# Side-chain swaps in a minibinder against a Rhizobium MazF-like toxin

The starting design is a 68-residue helical minibinder that lays its first helix across a PemK-like, MazF-like toxin from Rhizobium. Every structure and binding outcome here is computed rather than measured.

Target: MSDNRMPPNGSVFQYPYLWKWQQDRGETEGRKERPVCMMLAIPRGKQTHLILLAISGTPPRSDQTALEIPALERRRSGLREWKDGWITVSEYNYDVAETSFYYDPNAEILGQFSKAFLGKVAEAAKPFITQKSAQIKRR

Starting binder: LSLIIAFIYYFLAQLRAYRKNADAPPSERREAAYEYFSELIDRHFGAGSAEARALRREIRRYRREHDQ

In silico complex, binder last:
């Protein structure tokens, strides 16, 4: 009820994601949009807190942990044309939907991961998300 | 940080309730999800810990605002 305008958890859309290595170099703007998974949209009060995971066509860097996206899940998420896909679980962008300069509430939803795969993503992300260093705040 | 941590554990608990309690009415599934959530955070953070109490406060607040 309170967040009936948000797409469901596991939705995939284009977002100017900022990588941790970019932030470490002093960058503050994601220059290129890339697919992200909104793993969680957390309503609290009048705000919706977004946990956004990056999707890439290349394997993770040595300092990143990612899950390979199965072919069926690539189809479900609108990434059918991709030969390979990875979802990074060792870092995330944090945003607030209502005040963000980066989140577009009218963005096209490319697709949605299944609950089963999203559960695997969340389990893999859990030990990293509990660490402050994994968060890349977009405010 | 407690909000985000609480919700990753609660989301995982909700998925368990969805699978194990699929035939239950929605209100019973919500209660099962909260019980699974409590089990997960107590296991990870320790029963009675300040962390577990903070995480419970976040989810109880959410449930008060959004339960029907």
């Amino acid at each position: 009820m309170s967040d009936n305008r948000m797409p469901p958890n596991g939705s995939v859309f284009q977002y100017p994601y900022l990588w941790k290595w970019q932030q470490d170099r002093g960058e503050t703007e994601g220059r290129k949009e890339r697919p992200v998974c909104m793993m969680l949209a957390i309503p609290r009060g009048k705000q919706t807190h977004l946990i956004l995971l990056a999707i890439s066509g290349t394997p993770p860097r040595s300092d990143q942990t990612a899950l390979e996206i199965p072919a069926l899940e690539r189809r479900r998420s609108g990434l059918r044309e991709w030969k390979d896909g990875w979802i990074t679980v060792s870092e995330y962008n944090y945003d607030v939907a209502e005040t963000s300069f980066y989140y577009d509430p009218n963005a096209e939803i490319l697709g949605q991961f299944s609950k089963a795969f999203l559960g695997k993503v969340a389990e893999a992300a859990k030990p990293f998300i509990t660490q402050k260093s994994a968060q890349i705040k977009r405010r | 940080l407690s909000l985000i941590i609480a919700f990753i554990y609660y989301f995982l608990a909700q998925l368990r309730a969805y699978r194990k309690n699929a035939d239950a009415p929605p209100s019973e599934r919500r209660e099962a999800a909260y019980e699974y959530f409590s089990e997960l955070i107590d296991r990870h953070f320790g029963a009675g810990s300040a962390e577990a109490r903070a995480l419970r406060r976040e989810i109880r607040r959410y449930r008060r605002e959004h339960d029907q």

The binder's first helix covers hydrophobic residues on the target's strands (M39, L40, I42, I51) and helical region (L118, A122, I129). Its third helix sits beside target P43 and R44. Each design modifies the baseline, the best binder so far. Swaps always refer to the binder, and target residues are marked as such.

## I4W/R19E/H66Y/Q68G

Problem: I4 rests on target I51 and Y94, H66 on target P43. Q68 grazes target M1, and R19 has no stable partner. Would these swaps be predicted to help or hurt?

Solution: Hurt, badly. W4 keeps I51 and Y94, adds target I129 and hydrogen-bonds to target Y92, while Y66 bonds to the backbone of target G45. L1 leaves target K132, but the contacts hardly explain so large a drop.

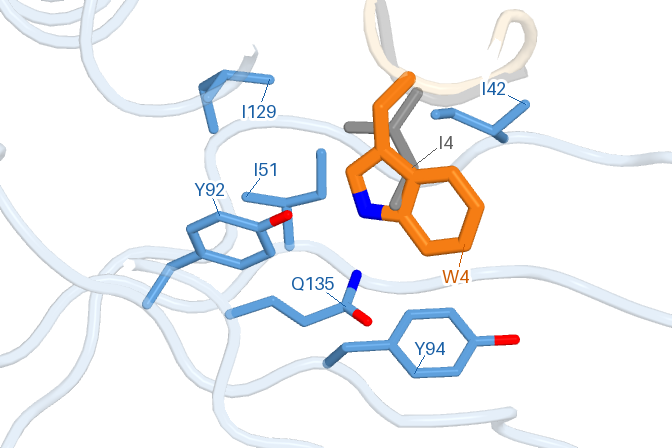
I4W near target I51, Y92 and Y94, with the old side chain gray, the new one orange and target residues blue. These views use one predicted model apiece and draw its polar contacts as dashes; the text follows the consensus of the predictions, so the two can differ.

## L3M/L12Y/E58L

Problem: L3 touches target I42, R44 and H49, L12 touches target A122 and E123, and E58 forms a salt bridge with target R44. Does this variant bind more tightly in the model?

Solution: No; predicted binding is far weaker, with no reliable placement on the target. Leucine cannot keep the salt bridge, which may contribute.

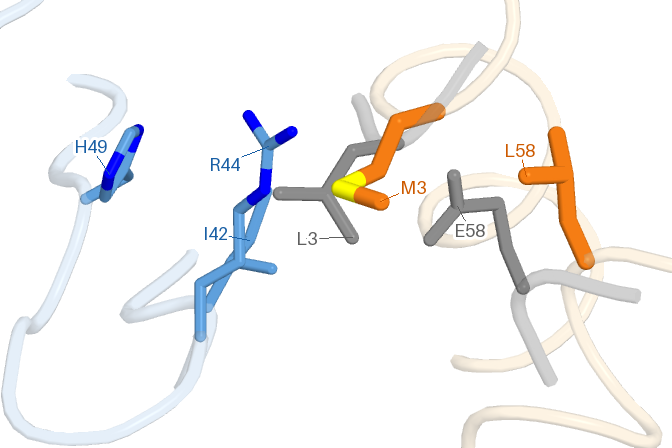
L3M and E58L beside target I42, R44 and H49.

## F7I/I8Y/L15S/R61I

Problem: F7 lies against target I42, and I8 among target M39, A122, K126 and I129. L15 meets target K115, and R61 sits by the like-charged target R44. Is this variant predicted to bind more strongly?

Solution: No, it appears to bind much more weakly. I7 and Y8 both reach target L40, and Y8 adds target A125, but S15 and I61 only skim the surface. Lost packing or a hydroxyl in hydrophobic surroundings could be responsible.

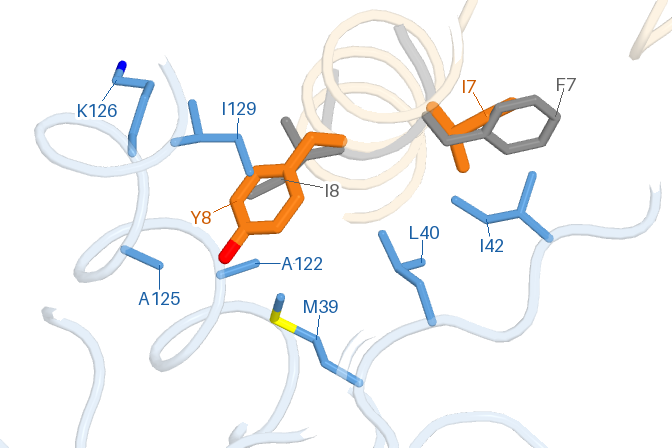
I8Y and F7I among target M39, L40, I42, A122 and I129.

## F11Q/L12M/E65Q

Problem: F11 covers target L40, L118 and A122, L12 meets target A122 and E123, and E65 brushes target G45. Should ordering this design be expected to give a better binder?

Solution: No, a far worse one is predicted. Q11 hydrogen-bonds to the backbone of target M39 but gives up L118 and A122. M12 also leaves A122, and E58 loses its salt bridge. A polar amide is probably a poor cover for this hydrophobic patch.

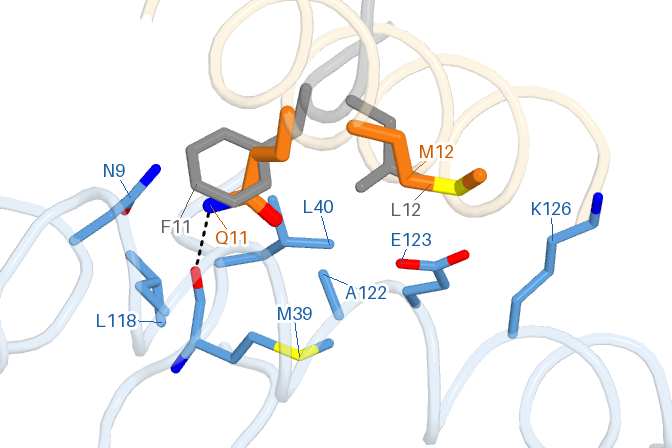
F11Q and L12M near target M39, L40, L118 and A122.

## L1R/Y9E/F11L/Q68R

Problem: L1 touches target K132, Y9 touches target K126, F11 spans target L40, L118 and A122, and Q68 grazes target M1. Is this variant worth pursuing for predicted binding?

Solution: No, it is modelled to bind worse. E9 gains a salt bridge with K126 and R1 adds target T130, yet both L11 and I8 lose A122. Leucine may be too small to replace the ring.

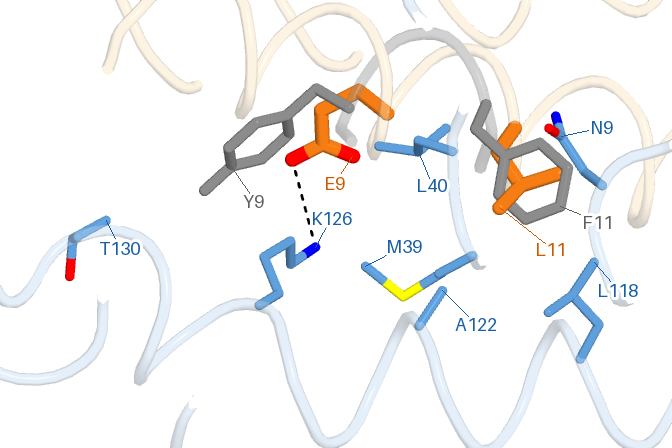
F11L and Y9E near target L40, L118, A122 and K126.

## L3M/I8L/Y9F/E58A

Problem: L3 and E58 flank target R44, I8 and Y9 touch target K126, and I8 also reaches target M39, A122 and I129. Should this variant be considered a predicted downgrade?

Solution: Yes, a steep one, and its position is uncertain. As in L3M/L12Y/E58L, methionine at 3 accompanies removal of the acid at 58, so their effects cannot be separated.

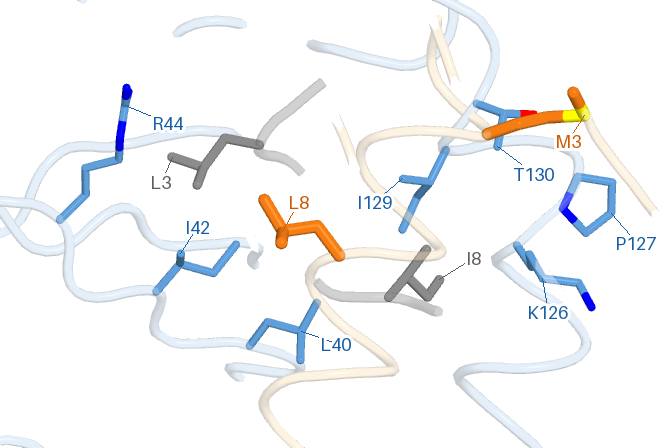
I8L and L3M laid onto the earlier design's pose, near target L40, I42, R44 and K126.

## I8F/H44N

Problem: I8 sits among target M39, A122, K126 and I129, while the binder's H44 makes no lasting contact. Would these swaps help or hurt the modelled interaction?

Solution: Help, and both enter the baseline. F8 keeps those partners and adds target A125, whereas N44 only brushes K126. The ring plausibly fills this hydrophobic pocket better, though neither swap is tried alone.

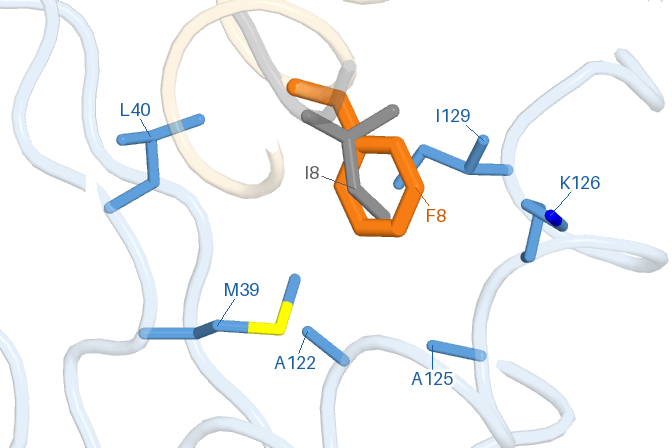
I8F among target M39, A122, A125, K126 and I129.

## F8E/Y10V/L12H/R61Y

Problem: F8 occupies the pocket between target M39 and I129, L12 touches target A122, R61 is near target R44, and Y10 has no steady partner. Is tighter binding predicted?

Solution: No; binding is computed to be much weaker, without a dependable pose. Burying a carboxylate in that pocket would be costly and is a likely cause.

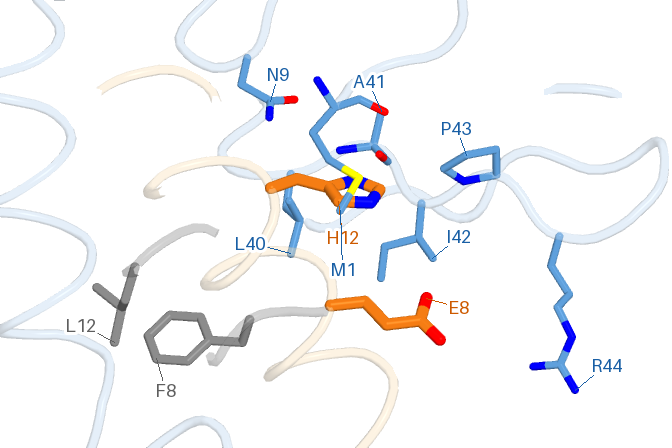
F8E and L12H laid onto the earlier design's pose, near target L40, I42, P43 and R44.

## F8P/L15F/N44S/Y62F

Problem: F8 fills its pocket and Y62 rests on target P43. L15 skims target K115 and G119, and N44 skims target K126. Is this variant predicted to bind more strongly?

Solution: No, it appears far weaker, and the model cannot place it with confidence. Proline removes the ring and probably disturbs the main binding helix.

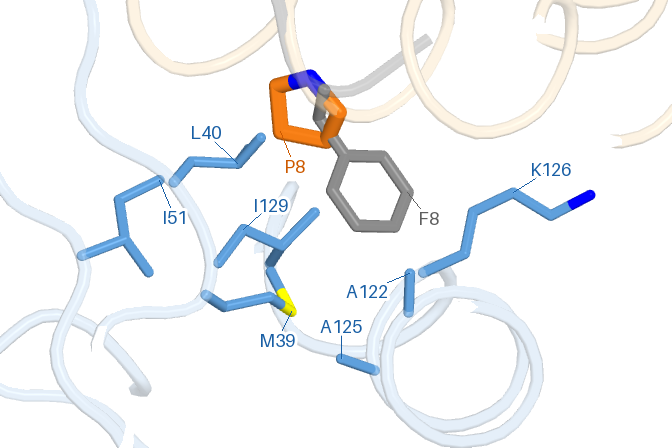
F8P among target M39, L40, A122 and I129.

## L3F/L12G/L15F/R61G

Problem: L3 touches target I42 and R44, L12 touches target A122, L15 grazes target K115 and G119, and R61 neighbors target R44. Would ordering this design give a better predicted binder?

Solution: No, a much worse one. F3 adds target H49 and F15 settles against target K115 and A116, but neither glycine holds a contact. Glycine also tends to destabilize helices, which may outweigh those gains.

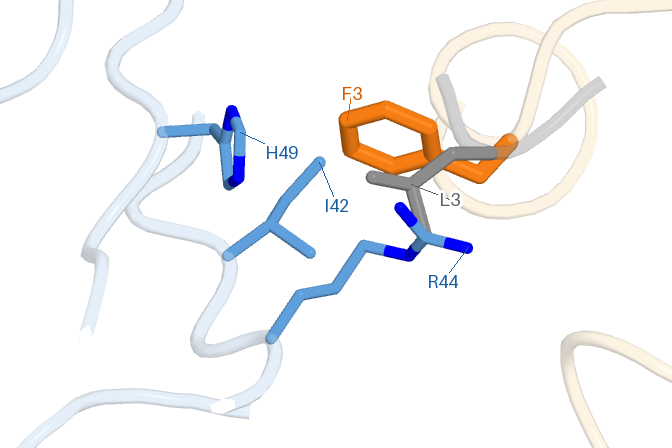
L3F beside target I42, R44 and H49.

## F45M/Y62A

Problem: The binder's F45 lightly touches target T130, and Y62 leans on target P43. Does the model make this variant worth pursuing?

Solution: No, it is predicted to bind far worse and has no clear pose. Losing these rings could weaken both the contact with P43 and the binder's own packing.

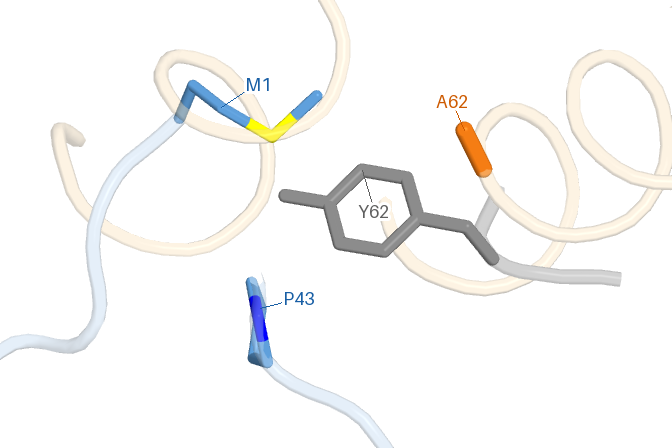
Y62A laid onto the earlier design's pose, near target M1 and P43.

## F7L/F8I/Y10E/Q14I

Problem: F7 meets target I42, F8 sits by target M39 and A125, Q14 brushes target M1, and Y10 makes no steady contact. Is this a predicted downgrade?

Solution: Yes, a large one, with no trustworthy docking. The starting design tolerates isoleucine at 8, so that reversal alone is unlikely to explain it.

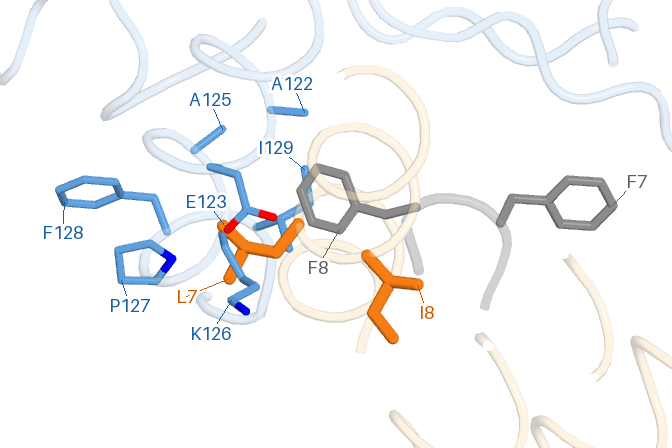
F8I and F7L laid onto the earlier design's pose, near target A122, A125, K126 and I129.

## F7M/F45Y/R61Q/H66K

Problem: F7 touches target I42 and R61 lies near target R44. F45 grazes target T130, and H66 grazes target P43. Would these swaps be expected to help or hurt?

Solution: Neither, really, so the baseline stays. M7 keeps I42, Q61 hydrogen-bonds to R44, and E65 gains a salt bridge to it. Meanwhile K66 has no partner and I4 loses target I129. Gains and losses may cancel.

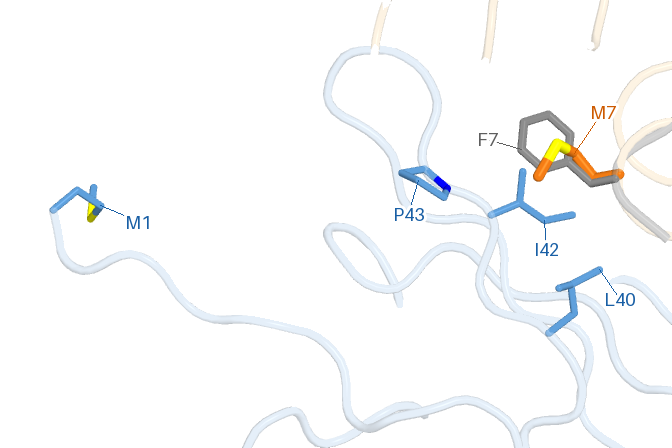
F7M near target L40, I42 and P43.

## E35Q/A54E/H66R

Problem: E35 and A54 have no stable target contacts, and H66 only brushes target P43. Does this variant bind more tightly in the model?

Solution: No; predicted binding is much weaker and the pose is unresolved. The original contacts do not explain why.

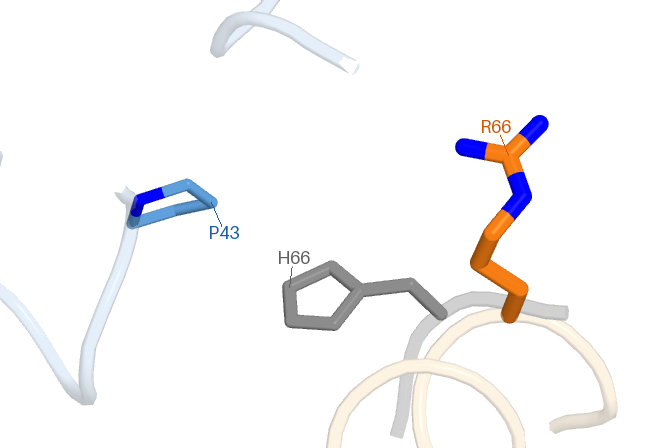
H66R laid onto the earlier design's pose, beside target P43.

## L15R/R61E

Problem: L15 skims target K115 and G119, and R61 sits close to target R44. Is this variant predicted to bind more strongly?

Solution: No, it appears far weaker. E61 only grazes R44, forming no salt bridge. R15 lies against G119, and Y18 loses K115. An arginine near that lysine may be unfavorable.

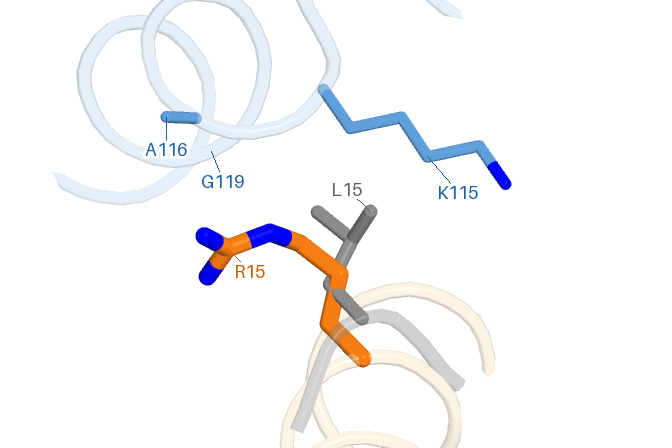
L15R near target K115, A116 and G119.

## L1A/E35Q/I41V/R43E

Problem: L1 lightly touches target Y92, I129 and T130. The binder's E35, I41 and R43 make no steady contact. Should ordering this design be expected to give a better binder?

Solution: Yes, a better one is predicted, and all these swaps join the baseline. No new side chain holds on to the target, but F45 now rests on T130. The benefit may be indirect, through the binder's own packing or charge.

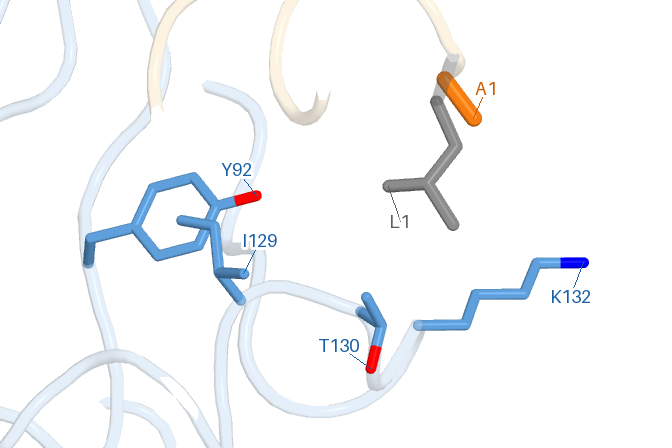
L1A near target Y92, I129, T130 and K132.

## L3V/F8L/F11E/E58D

Problem: L3 touches target I42, R44 and H49, and E58 pairs with R44. F8 and F11 together cover target M39, L40, L118, A122 and A125, among others. Is this variant worth pursuing for predicted binding?

Solution: No, it is modelled to bind worse. V3 keeps only R44, L8 loses A125, and D58 makes no salt bridge. E11 hydrogen-bonds to target N9 but abandons M39, L118 and A122. Shorter or charged side chains seem to leave the site underfilled.

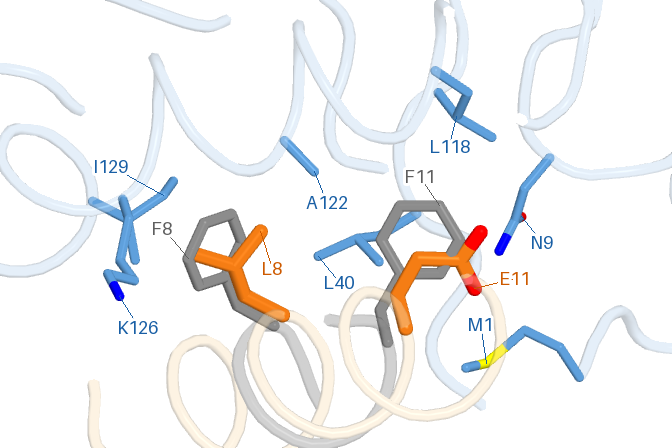
F8L and F11E near target N9, L40, L118 and A122.

## L3F/F7H/F11W

Problem: L3 touches target I42, R44 and H49, F7 touches target I42, and F11 touches target N9, M39, L40, L118 and A122. Should this variant be considered a predicted downgrade?

Solution: No, an upgrade, and it becomes the baseline. F3 and H7 keep their predecessors' partners, and W11 keeps all but N9. L12 gains target K126, and L15 settles onto target L118 and G119. Larger rings may seat the helix more snugly, though no single swap can claim the credit.

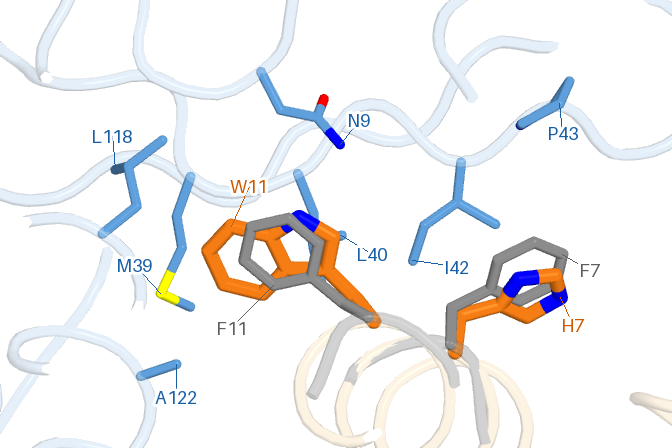
F11W and F7H near target M39, L40, I42, L118 and A122.

## What this target wants

The best design carries L1A/L3F/F7H/I8F/F11W/E35Q/I41V/R43E/H44N. It is predicted to bind far better than the start, with a confidently modelled interface.

Final binder: ASFIIAHFYYWLAQLRAYRKNADAPPSERREAAYQYFSELVDENFGAGSAEARALRREIRRYRREHDQ

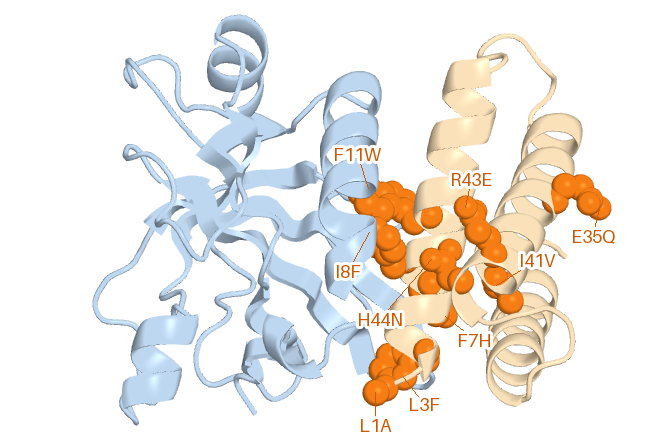
The final complex, with the target pale blue, the binder pale orange and side chains that differ from the start as orange spheres.

The predictions favor a hydrophobic face on the first helix, centered on phenylalanine at 8, between target M39, A125 and I129, and a large aromatic at 11, over target L40, L118 and A122. Leucine or phenylalanine suits position 3, by target I42 and H49. Position 7 is more permissive, accepting phenylalanine, methionine or histidine. I4, L12 and L15 complete the face, and no design replacing them improves.

At the edges, the predictions favor keeping E58 paired with target R44 and Y62 on target P43. The best design also pairs R16 with target E123.

Because swaps come in groups, the warnings are inferences. Avoid small or polar residues at 8 and 11, proline or glycine within the contacting helices, and trading hydrophobic coverage for an extra hydrogen bond or salt bridge.